# A nanobody against an AraC/XylS-type helix-turn-helix protein

The target was an HTH araC/xylS-type domain-containing protein from Actinomycetes, or possibly one domain of it: MRCAHGLVRSWVSGVRIRHAQDVLETTDHTVDRIAAQTGFPTTSNFRSQFTQLLGVTPGAYRKVFRPQASRTGA

The starting binder was a nanobody (VHH): QVQLQESGGGLVQAGGSLRLSCAASGRTLSDYDVGWFRQAPGKEREFVAAIRWKGGSTYDADSVKGRFAISRDNAKNTVYLQMNSLKPEDTAVYYCAANELGLLGPRASLYDYWGQGTQVTVSS

Backbone model:
Amino acid sequence: MRCAHGLVRSWVSGVRIRHAQDVLETTDHTVDRIAAQTGFPTTSNFRSQFTQLLGVTPGAYRKVFRPQASRTGA
Amino acid sequence: QVQLQESGGGLVQAGGSLRLSCAASGRTLSDYDVGWFRQAPGKEREFVAAIRWKGGSTYDADSVKGRFAISRDNAKNTVYLQMNSLKPEDTAVYYCAANELGLLGPRASLYDYWGQGTQVTVSS
């Protein structure tokens, strides 16, 4: 794909990583549980692929992610 | 394909504020996450902040946390970067960028569509 993009970002890993971002954003599940929920063979593989794709670890992502109007349900 | 145009740059004194705009055309931003990046002379492009279009959740770089805020106006198809407490090290060309994968994050390779940039200069 030109875009290089999209598909070239390892489409299968991108879908699982998007799912992992959703779980990191909306739950307090551990990184181990998220790796299993999202179909990664090990937590180490999940951390590596997440960090390689996004440039930050799953824990660091969750620490700085900020949901819009999360408590009041805007 | 979406086209992005930044505006709102200029010269400002340290401690001042500026709001950048990123207007999209060609398509609505309703399926894109948008990020702001900056590049100072002689340096690599650096992530600043990103906003998830659905829900409006954000992610900010540590270097600007508490000083910059990304936001959006769906009706105007526009994303903003409010920059407060500006410092000379914030001097750079600021670019907005969009990705359609739904991945919120700081890595520039996530973003397929880029604006032309707007210069921000912060003087002492």
């Amino acid at each position: 794909m030109r875009c290089a993009h999209g598909l070239v970002r390892s489409w299968v890993s991108g879908v699982r990583i998007r799912h992992a971002q959703d779980v990191l954003e909306t739950t307090d599940h551990t990184v181990d549980r998220i790796a299993a929920q999202t179909g990664f063979p090990t937590t180490s593989n999940f951390r590596s692929q997440f960090t390689q794709l996004l440039g930050v670890t799953p824990g660091a992502y969750r620490k700085v992610f900020r949901p819009q109007a999360s408590r009041t349900g805007a | 394909q979406v086209q992005l145009q930044e505006s709102g740059g200029g010269l400002v004194q340290a401690g001042g504020s500026l709001r950048l705009s990123c207007a999209a055309s060609g398509r609505t931003l309703s399926d894109y996450d948008v990020g702001w990046f900056r590049q100072a002379p002689g340096k690599e492009r650096e992530f600043v902040a990103a906003i998830r279009w659905k829900g409006g959740s954000t992610y900010d770089a540590d270097s600007v946390k508490g000083r910059f805020a990304i936001s959006r106006d769906n009706a105007k198809n526009t994303v903003y970067l409010q920059m407060n407490s500006l410092k000379p090290e914030d001097t750079a060309v600021y670019y907005c960028a969009a990705n359609e994968l739904g991945l919120l994050g700081p890595r520039a390779s996530l973003y397929d569509y880029w604006g032309q940039g707007t210069q921000v200069t912060v003087s002492s």

Each chain is numbered sequentially, without an antibody scheme. All structures and outcomes were computed, and none was tested by experiment.

The site spanned helices and loops of the target, with a nonpolar surface (I17, L53, L54, V56, Y61, V64, F65), a polar group (R18, Q21, E25) and accessible backbone at R66. The binder's CDR3 covered much of the nonpolar surface with L103, L104, P106 and L110. In its CDR2, R52 formed a salt bridge with target E25, and T58 paired backbone to backbone with target R66. Each step changed the best design so far, called the parent.

## 1. Position 111

The predicted consequence of Y to K at position 111, in CDR3, was weaker binding. Y111 had no steady target contact, yet the variant could not be placed reliably, so contacts did not explain the loss. The ring may have supported the loop's shape. The parent was kept.

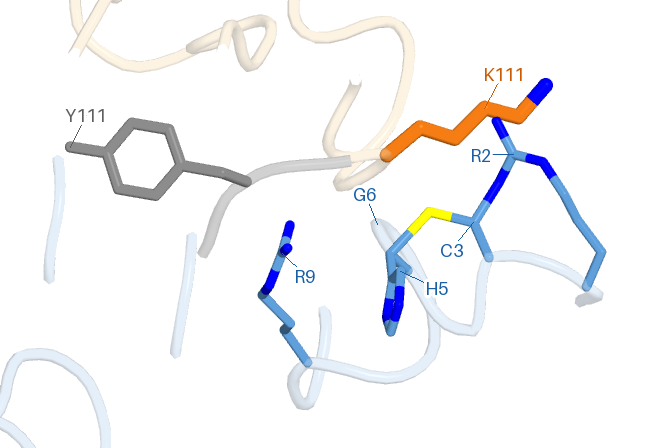
Y to K at position 111, laid onto the parent's pose near target H5, G6 and R9, with the old side chain gray, the new one orange and target residues blue. Each close-up shows one of several predicted models, with close polar atoms joined by dashes; a bond that most other predictions lack is treated as absent in the text.

## 2. Position 110

When L to F at position 110 was modeled, the complex was destabilized. This CDR3 leucine had rested against target L53 and L54, whereas the variant's placement was uncertain. A larger, rigid ring may have fitted those leucines poorly. L110 stayed.

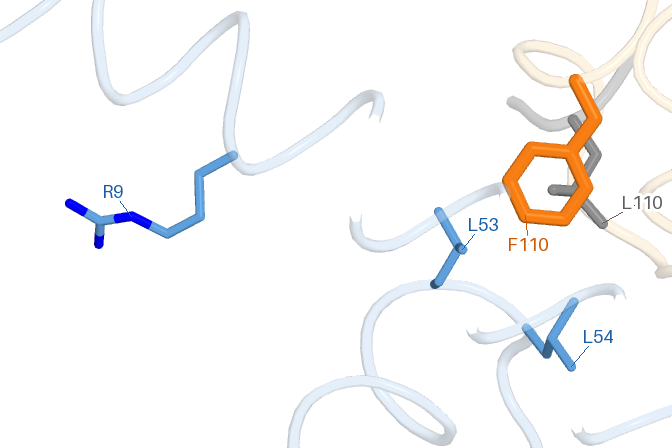
L to F at position 110, with target R9, L53 and L54.

## 3. Positions 52, 57 and 107

Together, R to G at position 52, S to Y at position 57 and R to G at position 107 were predicted to make the nanobody bind worse. Besides its salt bridge, binder R52 had hydrogen-bonded to target Q21 and Y61. Binder S57 and R107 had bonded to the backbone of target Q68 and Q52, respectively. No dependable binding mode emerged. Losing the arginines' polar contacts was a plausible cause, though no change was isolated, and none was kept.

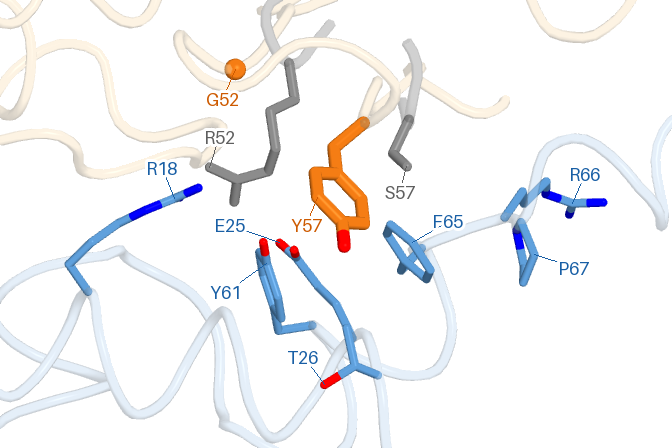
S to Y at position 57 and R to G at position 52, with target R18, E25, Y61, F65 and P67.

## 4. Position 104

With L to V at position 104, in CDR3, engagement with the target was expected to be impaired. L104 had lain against target Y61 and F65 while its backbone bonded to target Q21. The variant had no clear position on the target and was dropped. Valine, shorter and branched nearer the backbone, may have failed to reach the aromatic pair.

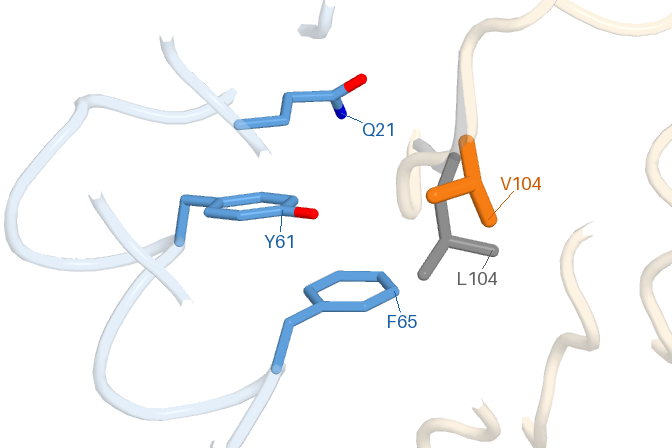
L to V at position 104, with target Q21, Y61 and F65.

## 5. Positions 57, 101 and 103

As a result of S to E at position 57, L to E at position 101 and L to T at position 103, predicted affinity decreased. Binder S57 had touched target F65 and P67, binder L101 had grazed target R18, and binder L103 had nestled among target I17, R18 and L53. The new complex was too uncertain to interpret. Added charge and lost nonpolar surface could both have contributed, and the parent stood.

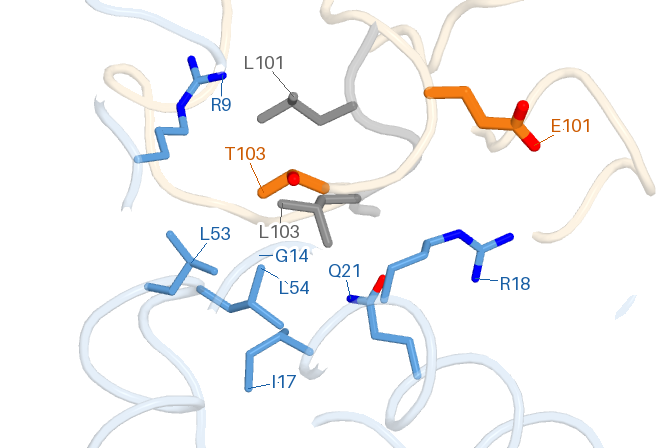
L to T at position 103 and L to E at position 101, laid onto the parent's pose, with target I17, R18 and L53.

## 6. Positions 57 and 58

The consequence of S to G at position 57 and T to I at position 58, both in CDR2, was much stronger predicted binding. G57 gave up the serine's hydrogen bond and only skimmed the target loop from F65 to Q68. I58 kept the backbone bond to target R66. Elsewhere, binder P106 lost touch with target L54, and binder L110 with target L53.

The contacts did not explain the gain. Glycine may have let CDR2 settle more easily against the target loop, but this step did not separate the changes. The variant became the parent.

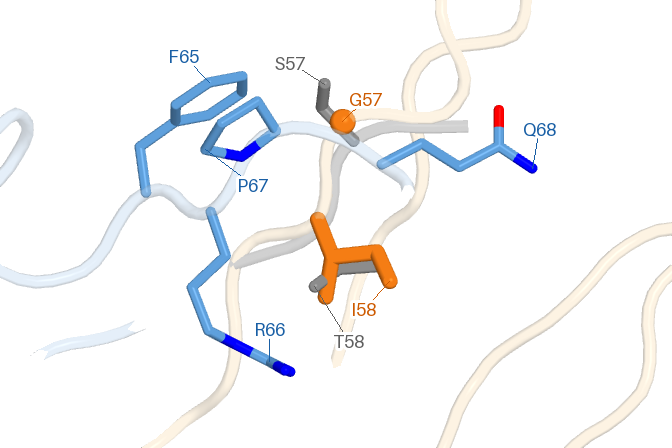
S to G at position 57 and T to I at position 58, with target F65, R66, P67 and Q68.

## 7. Positions 57 and 110

When G to V at position 57 and L to F at position 110 were modeled, the complex was greatly destabilized. No trustworthy arrangement replaced the light contacts of G57 or the contact of L110 with target L54. The phenylalanine had already been unfavorable alone, and valine may have added crowding in CDR2. Neither was kept.

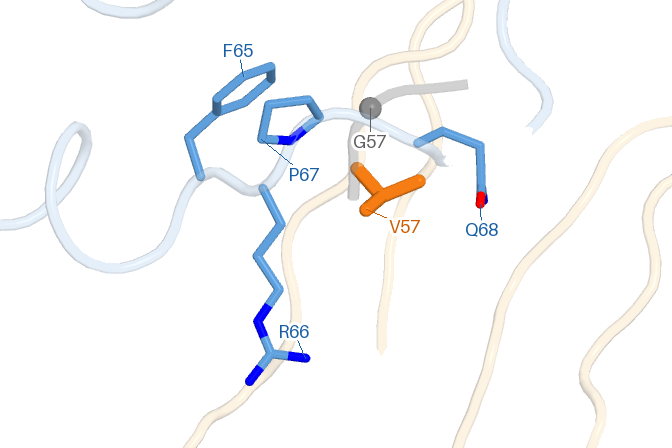
G to V at position 57, beside target F65 through Q68.

## 8. Positions 33, 58 and 106

D to V at position 33, I to T at position 58 and P to V at position 106 made the nanobody a better predicted binder. Position 33, in CDR1, had no steady contact before or after, and the restored T58 kept the bond to target R66. Where P106 had touched target V56, V106 met both G55 and V56 and formed a backbone hydrogen bond with target L54. Binder L101 also reached target W11, and binder R107 gained contacts with target T51 and Q52.

Proline lacks the amide hydrogen that valine can donate, which suggested a reason for the gain, although the credit belonged to the set. All three changes were carried forward.

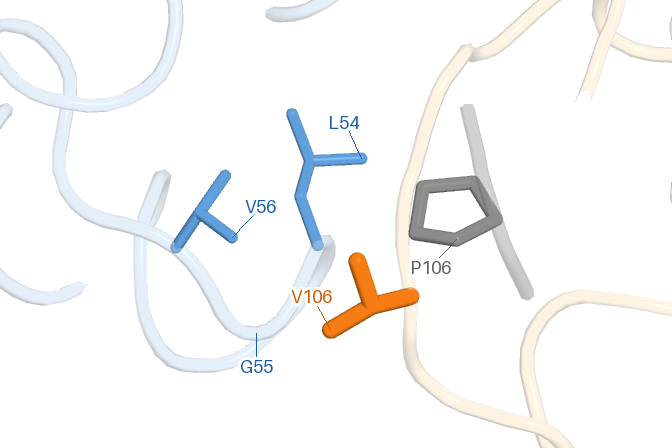
P to V at position 106, with target L54, G55 and V56.

## 9. Positions 103 and 112

Once the binder took on L to Y at position 103 and D to N at position 112, its predicted engagement was severely impaired. L103 had fitted against target I17, R18 and L54. Y103 bonded to the backbone of target G14 and touched target L53, but left I17. Position 112 made no steady contact in either form.

Binder L101 also lost target W11, and binder R107 lost a backbone bond with target L54. The bulkier ring may have displaced CDR3, though it was not tested alone. The parent remained.

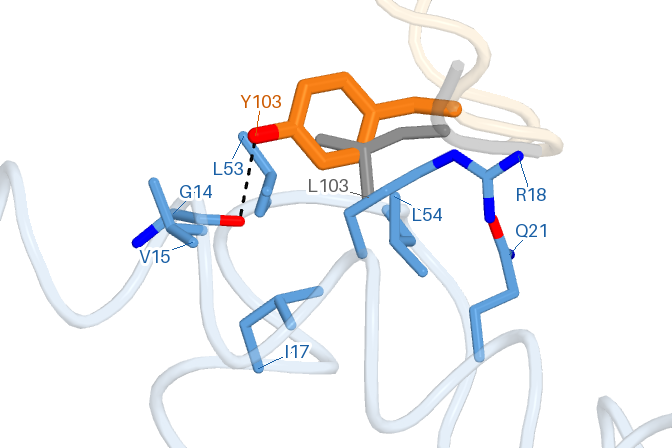
L to Y at position 103, with target G14, I17, R18, L53 and L54.

## 10. Position 107

After R to M at position 107, in CDR3, predicted affinity roughly held. The arginine had hydrogen-bonded to the backbone of target T51, Q52 and L54, whereas methionine simply lay against target L54 and G55. The bond from binder G102 to target R18 also disappeared. Nonpolar contact may have offset the lost bonds. With no clear gain, R107 stayed.

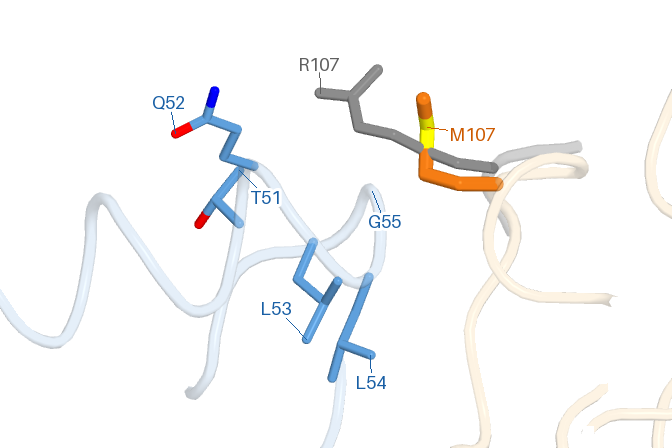
R to M at position 107, with target T51 through G55.

## 11. Position 102

The computed consequence of G to E at position 102, in CDR3, was stronger binding. Both residues bonded to target R18 through their backbone, so the contacts showed no cause. The carboxylate may have benefited from that arginine's positive charge, although no salt bridge appeared. E102 entered the parent.

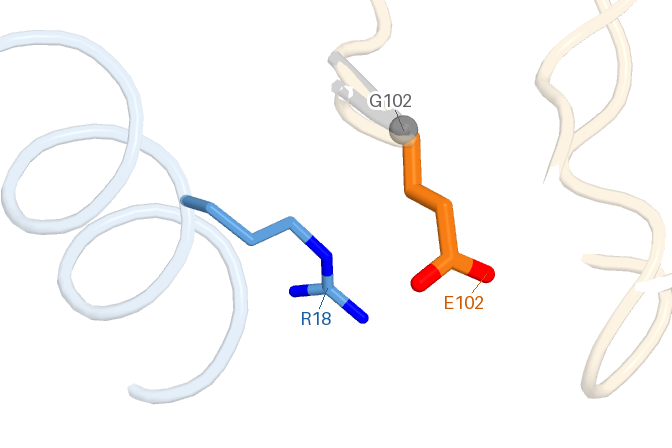
G to E at position 102, with target R18.

## 12. Position 57

When G to F at position 57 was modeled, the complex was strongly destabilized. The ring pressed on target F65 and P67, which glycine had only brushed, while binder L103 lost its contact with target L53. Local bulk may have shifted the binder at the expense of CDR3. G57 was retained.

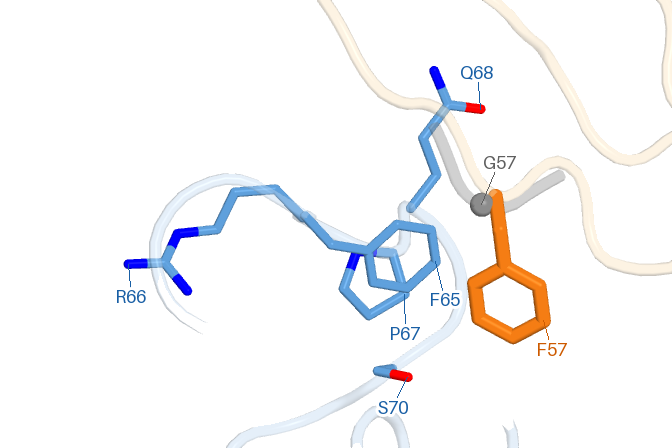
G to F at position 57, with target F65 through Q68 and S70.

## 13. Position 57

L in place of G at position 57 was predicted to make the nanobody bind worse. Leucine reached target E25 and F65, but the backbone bond between binder T58 and target R66 was lost, and binder Y59 traded target V56 for F65. The side chain seemed to wedge CDR2 away from its backbone partner. The parent was unchanged.

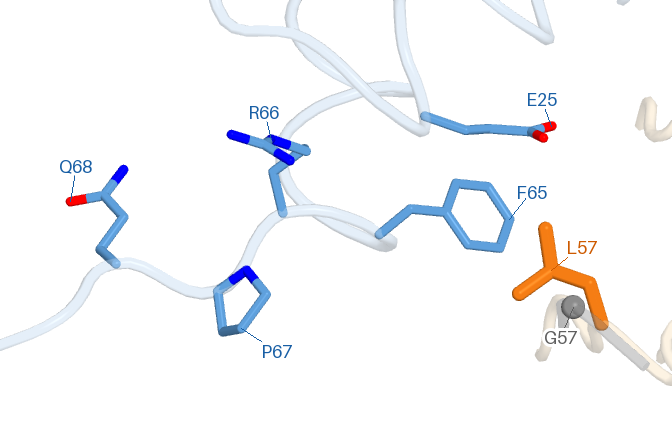
G to L at position 57, with target E25 and F65 through Q68.

## 14. Positions 104 and 105

With L to I at position 104 and G to F at position 105, engagement was expected to be badly impaired. L104 had covered target Y61 and F65, and G105 had just reached target L54. The variant could not be positioned with confidence and was discarded. Isoleucine shares valine's branching, and a ring at 105 may have lacked room, so either could have been responsible.

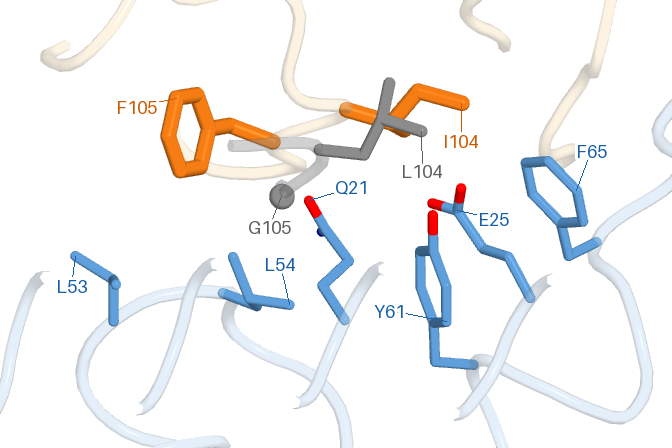
L to I at position 104 and G to F at position 105, with target Q21, L54, Y61 and F65.

## 15. Positions 57, 102 and 108

As a result of G to S at position 57, E to G at position 102 and A to E at position 108, computed affinity decreased. S57 gained a hydrogen bond to target E25, G102 made only glancing contact with target R18 and Q21, and position 108 still had no steady partner. Binder L103 lost target L53, and binder L104 lost target F65. Two changes reversed earlier ones, which could account for the decline, but E108 was not ruled out. None was adopted.

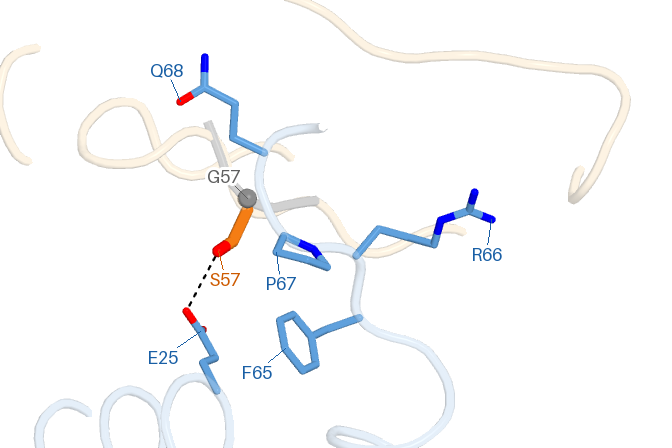
G to S at position 57, with target E25 and F65 through Q68.

## 16. Position 102

The predicted consequence of E to L at position 102 was much weaker binding. The backbone bond to target R18 persisted, leaving the loss unexplained by contacts. Since glutamate outperformed both glycine and leucine, charge or polarity seemed more useful here than bulk. E102 stayed.

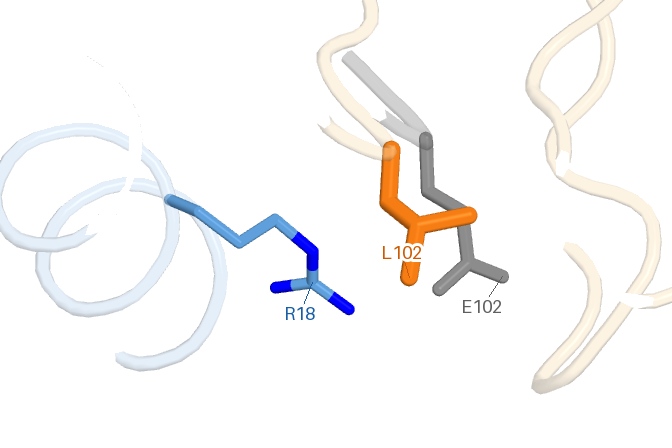
E to L at position 102, with target R18.

## The resulting design

The best design was the one from step 11: QVQLQESGGGLVQAGGSLRLSCAASGRTLSDYVVGWFRQAPGKEREFVAAIRWKGGGTYDADSVKGRFAISRDNAKNTVYLQMNSLKPEDTAVYYCAANELELLGVRASLYDYWGQGTQVTVSS

It carried D to V at position 33, S to G at position 57, G to E at position 102 and P to V at position 106. Its interface was modeled with confidence, and its predicted binding was far better than at the start.

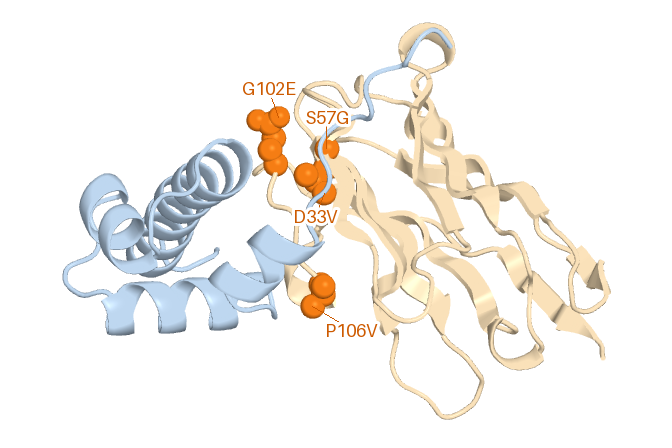
The final complex, with the target pale blue, the binder pale orange and side chains that differ from the start as orange spheres.

## What the target wanted

The predictions favored an aliphatic CDR3: L103 against target I17, L53 and L54, L104 against target Y61 and F65, and L110 against target L53 and L54. Variants with aromatic or β-branched replacements for these leucines all fared worse, though only some changes were isolated. Backbone bonds from binder T58 to target R66 and from binder V106 to target L54 framed this core, and binder R52 paired with target Q21 and E25.

The predictions also favored glycine at binder position 57 and glutamate at 102, near target R18, while 107 accepted arginine or methionine. They argued against bulk at 57, leucine at 102 and lysine at 111, and against new local contacts that came at the cost of the existing fit.